# A minibinder on the surface of a pyrin domain

The surface this binder covers is largely helical, with aromatic and aliphatic side chains set among charged and polar ones. It belongs to a pyrin domain-containing protein from the fish group Percomorphaceae.

Target sequence: MATPKQVLFGTLEDLGKDDFKHFKWLLQQEEIVEGFPAIPKCRLEKANRMDTVDQMVQTYSMNAIKVTRMVLGEMKQNDLLEKLSNTISEPTENNKSRKFKTSPRDLH

Starting minibinder, 71 residues: SLTEEELAEIVVNYTDDEVQALARRMGREIAREYERRYGPDPKRGRNVFLLAAYYYYLYLLDLRAAKRAAQ

Structures and outcomes alike come from computation, not from experiment.

At the start, the binder's helix 3 lies against target His22, Trp25, Glu31, Ile32 and Glu74. Helix 2 makes polar contacts with target Trp25, Gln29, Glu31 and Lys41, then runs alongside the target from Leu80 to Ile88. Each design carries substitutions in the binder and is compared with its parent, the best design so far, here called the incumbent.

## The aromatic patch and its neighbors

Modeling suggests that, with Leu2Gln, Tyr38Glu and Tyr54Lys together, the binder loses much of its affinity. In the incumbent, Leu2 has no lasting contact and Tyr38 only grazes the target, whereas Tyr54 rests against target His22 and Trp25 and hydrogen-bonds to the His22 backbone. The variant cannot be placed reliably. Trading that ring for a flexible, charged chain is a plausible cause, though the substitutions are not separated.

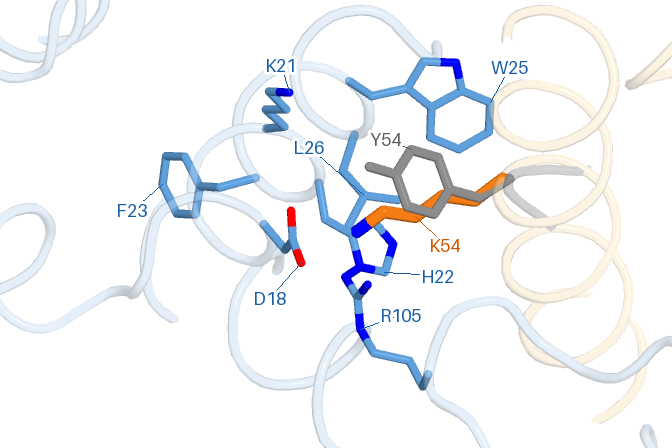
Tyr54Lys laid onto the earlier pose, with the old side chain gray, the new one orange, and target residues, including His22 and Trp25, blue. These views use one predicted model apiece and draw its polar contacts as dashes; the text counts only contacts that most of the models share.

The Leu50Lys variant's predicted engagement with the target fades sharply. Binder Leu50 sits among target Gln29, Glu31, Ile32 and Glu74, and with lysine no dependable complex emerges. The glutamates might seem to invite a positive charge, but the site probably needs leucine's branched, nonpolar shape.

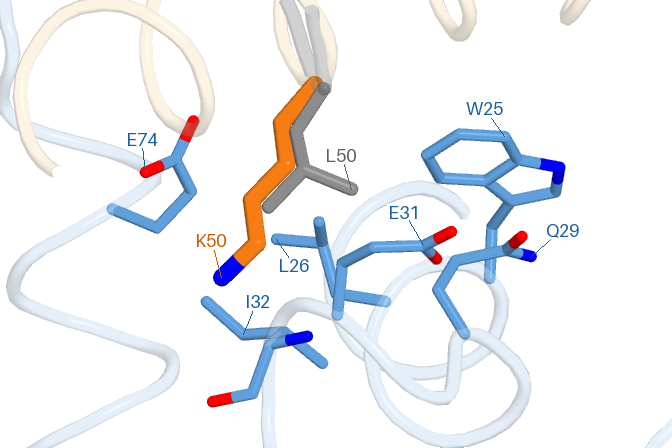
Leu50Lys laid onto the earlier pose, among target Gln29, Glu31, Ile32 and Glu74.

The design combining Ile30Ala, Arg37Lys and Tyr54Phe is classed, by prediction, as strongly affinity-reducing. Binder Ile30 and Arg37 normally touch target Ile88 and Thr87, respectively, and phenylalanine lacks the hydroxyl that Tyr54 offers the target's His22 backbone. The binding arrangement becomes uncertain, and any of these changes could contribute.

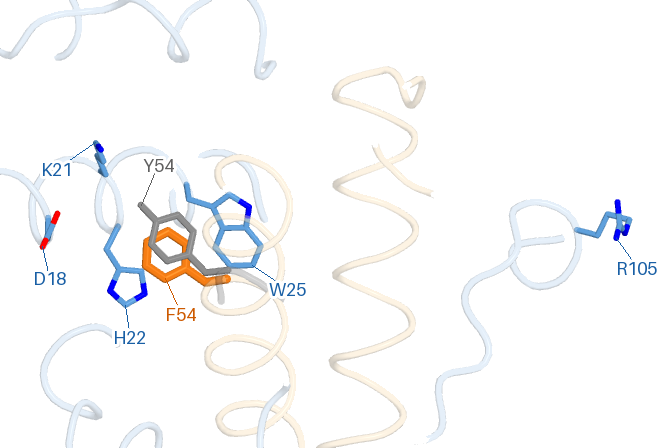
Tyr54Phe beside target Lys21, His22 and Trp25.

Modeling suggests that, upon Ala53Gly, the binder loses a great deal of affinity. The methyl group of binder Ala53 lies against target Trp25, and the glycine variant finds no convincing placement. Glycine removes that methyl and also makes a helix more flexible, so both packing and helix stability may suffer.

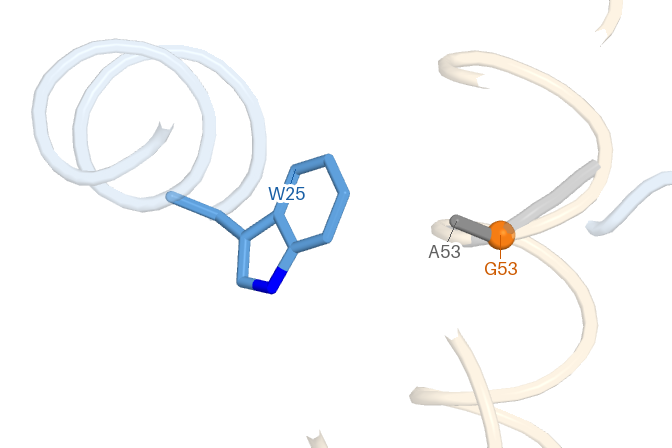
Ala53Gly laid onto the earlier pose, next to target Trp25.

## Along helix 2

The Arg37Pro variant's engagement is expected to fade steeply. Binder Arg37 leans on target Thr87, while the proline variant has no trustworthy pose. Proline lacks the backbone hydrogen that a helix uses for bonding, so distortion of helix 2 may matter more than the contact itself. The starting design remains the incumbent.

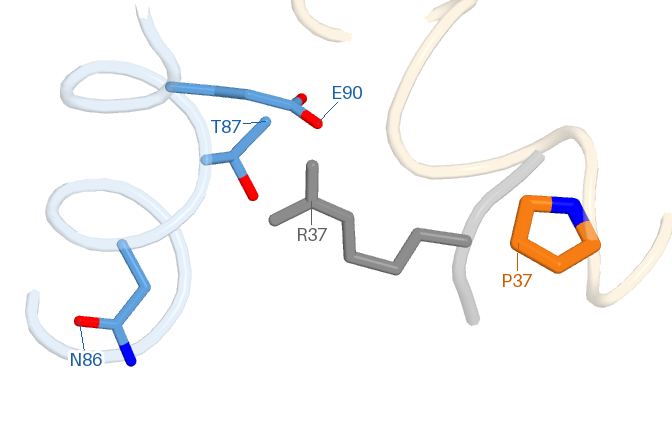
Arg37Pro laid onto the earlier pose, near target Asn86, Thr87 and Glu90.

For Gln20Asn, the computed classification is affinity-enhancing. Binder Gln20 hydrogen-bonds to target Trp25 and Gln29, and the shorter asparagine keeps only the bond to Trp25. Elsewhere, binder Leu50 gains contact with target Trp25, binder Tyr56 bonds to the backbone of target Ser89, and binder Tyr59 meets target Pro91. The shorter amide may let the surrounding surfaces fit more closely. Gln20Asn is carried forward.

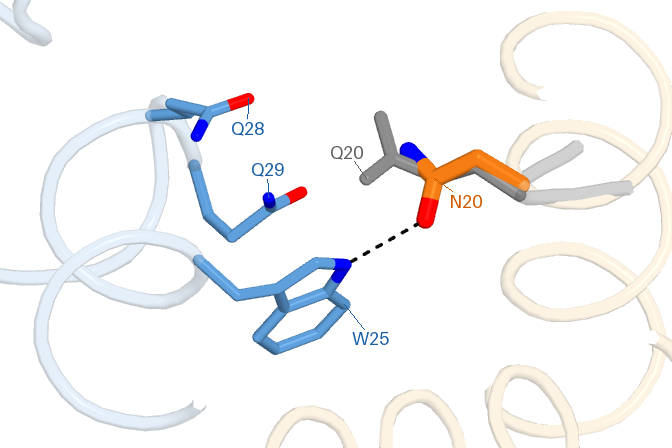
Gln20Asn with target Trp25, Gln28 and Gln29.

## Around target Glu74, His22 and Ile88

Modeling suggests that, upon Asn47Arg, the binder retains about the same affinity. Binder Asn47 simply touches target Glu74, whereas arginine forms a salt bridge with it and reaches target Gln77. The binder also shifts, gaining some contacts and losing others, including its Tyr56 bond to target Ser89. These exchanges may cancel, and the incumbent stays.

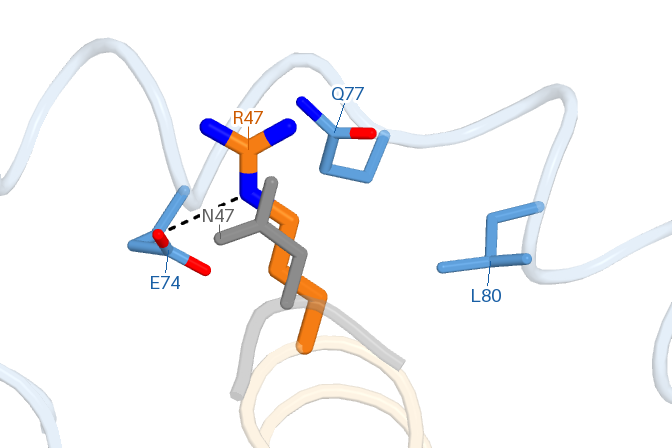
Asn47Arg with target Glu74, Gln77 and Leu80.

With Tyr54Phe alone, predicted engagement falls drastically. In this incumbent, binder Tyr54 rests against target His22 and Trp25, and removing its hydroxyl leaves no reliable complex. Loss of the bond to the His22 backbone is a tempting explanation, but that bond appears in the starting model and not in this incumbent's. The hydroxyl seems important, though its exact role is less certain.

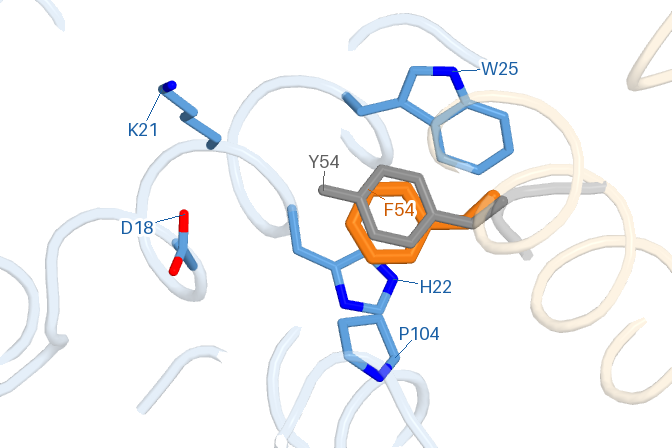
Tyr54Phe laid onto the earlier pose, beside target Lys21, His22 and Trp25.

Ile30Val is classed as affinity-neutral in the prediction. Valine is a carbon shorter but still branched and nonpolar, and it preserves the contact with target Ile88. The pose shifts and sheds contacts with target Ser89, Pro91 and Thr92, suggesting that this stretch contributes little. The substitution is not adopted here.

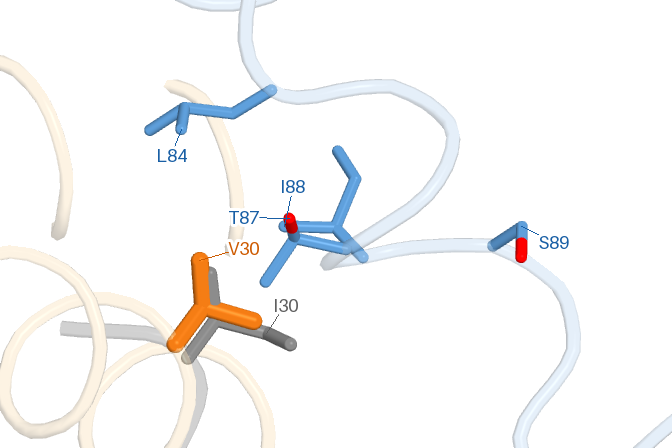
Ile30Val near target Leu84, Thr87 and Ile88.

Modeling suggests that, with Leu2Phe, Thr3Asn and Asn47Arg, the binder roughly keeps its affinity. Binder Leu2 and Thr3 only brush the region around target Thr92, and their replacements make no lasting contact. Binder Arg47 again pairs with target Glu74 and touches Gln77, while some outlying contacts disappear. The salt bridge again comes with no net benefit, and the incumbent stands.

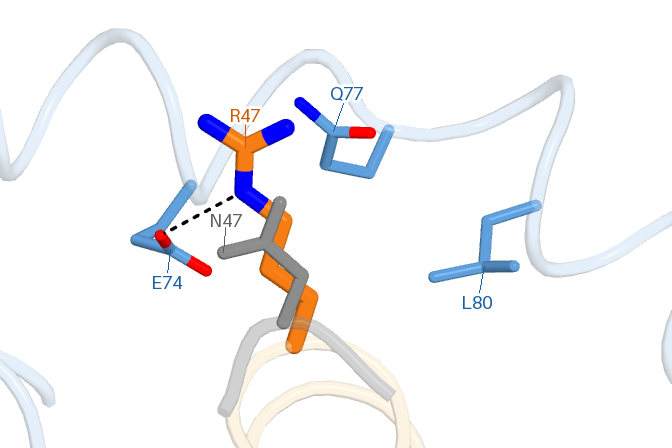
Asn47Arg in the combined design, with target Glu74, Gln77 and Leu80.

The Asn47His variant's engagement with the target is predicted to intensify. Histidine keeps the contact with target Glu74 and adds a hydrogen bond to it, although the shifted binder gives up contacts with target Lys83, Thr92 and Phe100. A compact ring may present its donor to the glutamate at less cost in flexibility than arginine's long chain. His47 joins Asn20 in the incumbent.

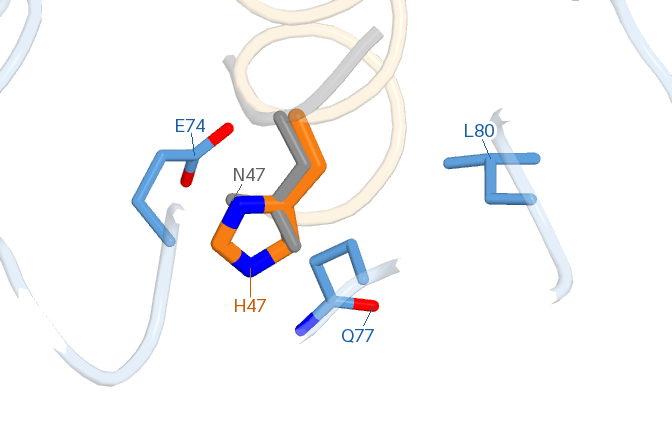
Asn47His with target Glu74, Gln77 and Leu80.

## The face of helix 3

The computed verdict on Arg25Lys, Arg46His and Tyr57Phe together is strongly affinity-reducing. Binder position 25 has no stable contact either way, and Phe57 still lies against target Trp25. Binder His46 keeps arginine's contact with target Glu31 and even bonds to its backbone, but the pose moves and binder Leu50 loses target Trp25. That loss, or the removal of positive charge near Glu31, may contribute, though the contacts do not readily explain so large a drop.

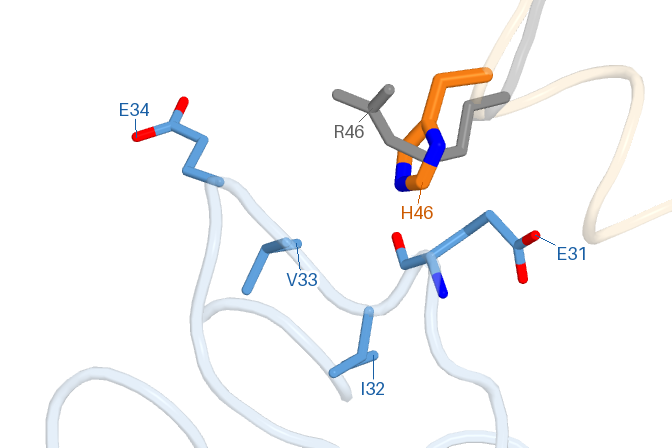
Arg46His beside target Glu31, Ile32, Val33 and Glu34.

Modeling suggests that, upon Arg25Asn, Met26Ile and Tyr54Phe, the binder loses affinity. Binder position 25 stays out of the interface, and Ile26 makes only a faint new contact with target Thr102 and Leu107. This time Phe54 holds its place against target His22 and Trp25, but without the backbone hydrogen bond. The decline, despite a new salt bridge from binder Arg46 to target Glu74, fits a role for the hydroxyl without isolating it.

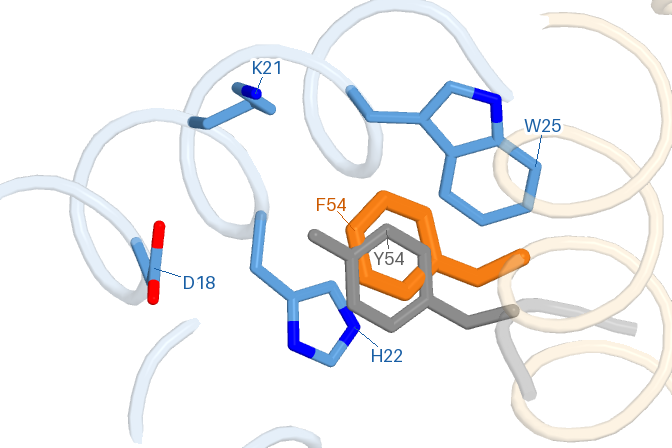
Tyr54Phe with target Asp18, Lys21, His22 and Trp25.

The Leu50Pro variant's modeled engagement fades severely. By now binder Leu50 nestles among target Trp25, Leu26, Gln29, Glu31, Ile32 and Glu74, and with proline no credible placement is found. Proline probably both underfills this site and disturbs helix 3. As with lysine, the result points to a need for nonpolar bulk here.

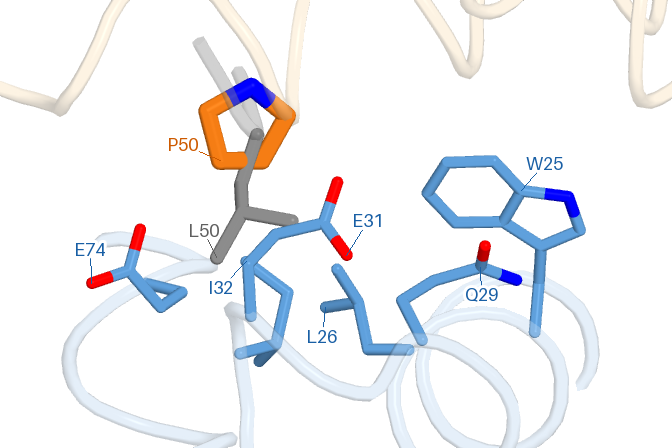
Leu50Pro among target Trp25, Leu26, Ile32 and Glu74.

Ile30Ala, His47Gln and Tyr54Trp together fall in the predicted affinity-reducing class. Binder Ala30 picks up target Ile88, which Ile30 no longer steadily touches, while Gln47 meets target Leu80 in place of Glu74. Binder Trp54 contacts target Lys21, His22 and Trp25 and hydrogen-bonds to His22, though the backbone bond is gone. Outlying contacts appear, but binder Leu50 parts from target Trp25. The central losses may outweigh the gains, and the incumbent is unchanged.

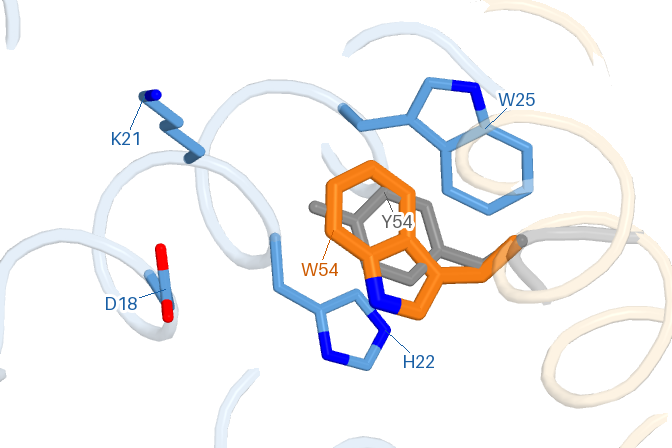
Tyr54Trp, with the old binder laid onto the new pose, beside target Lys21, His22 and Trp25.

## The margins of the interface

Modeling suggests that, upon Ala66Lys, the binder's affinity holds about level. Neither side chain makes lasting contact with the target from this position near the end of helix 3, although the pose shifts. The added charge presumably faces solvent, and it is not carried forward.

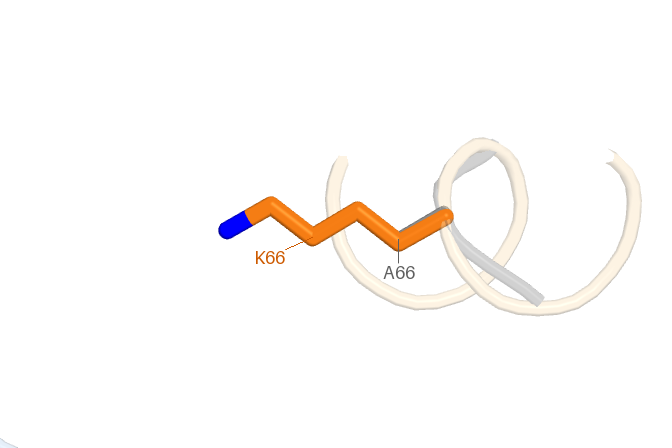
Ala66Lys, with the old binder laid onto the new pose and no target residue near enough to draw.

With Ile30Val, Arg36Glu and Leu58Met, engagement is predicted to strengthen. None of these binder positions steadily touches the target before or after, but the pose adjusts and binder Asp16 gains packing against target Lys41. An indirect effect on helix packing or charge balance is possible, but the contacts do not establish a cause or single out a substitution. All three are kept.

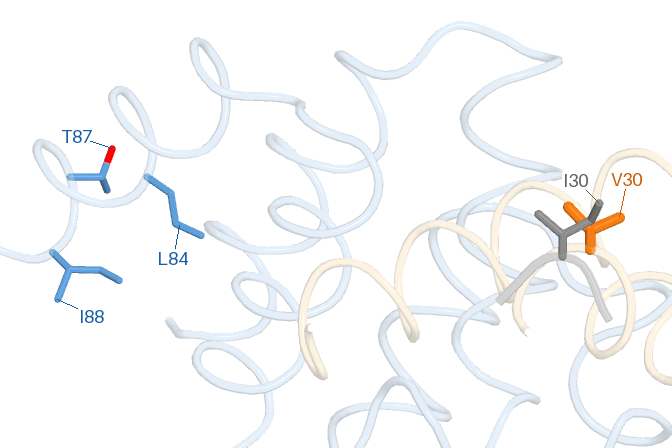
Ile30Val with target Leu84, Thr87 and Ile88.

## The interface as a whole

The best design overall carries Gln20Asn, Ile30Val, Arg36Glu, Asn47His and Leu58Met. It is predicted to bind far better than the starting design, and its interface is modeled with confidence.

Final sequence: SLTEEELAEIVVNYTDDEVNALARRMGREVAREYEERYGPDPKRGRHVFLLAAYYYYMYLLDLRAAKRAAQ

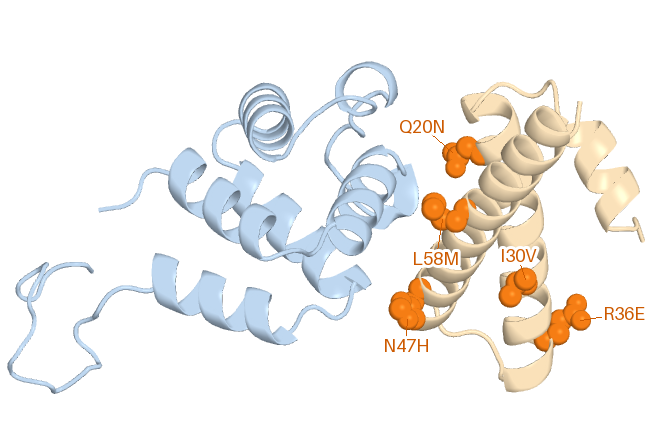
The whole final complex, with the target pale blue, the binder pale orange, and side chains that differ from the start as orange spheres.

The predictions favor a binder built around target Trp25, with binder Leu50, Ala53, Tyr54 and Tyr57 gathered against it. They favor a branched, nonpolar leucine at position 50, alanine's methyl at 53, and tyrosine at 54, whose hydroxyl can reach the backbone of target His22. Position 57 is aromatic throughout, but is never varied alone.

Around this center, compact hydrogen-bonding side chains fare best: binder Asn20 for target Trp25, and binder His47 for target Glu74. Binder Arg24, Arg46 and Phe49 meet target Glu31, and binder Asp16 forms a salt bridge with target Lys41, though their individual worth is untested. Contacts with the target from Leu80 onward appear more dispensable.

What the predictions disfavor is lysine in the nonpolar center, glycine at position 53, proline in the contacting helices, and the replacements tried for Tyr54. An added salt bridge or hydrogen bond is no guarantee of improvement, and seems worth pursuing only while the fit around target Trp25 is preserved.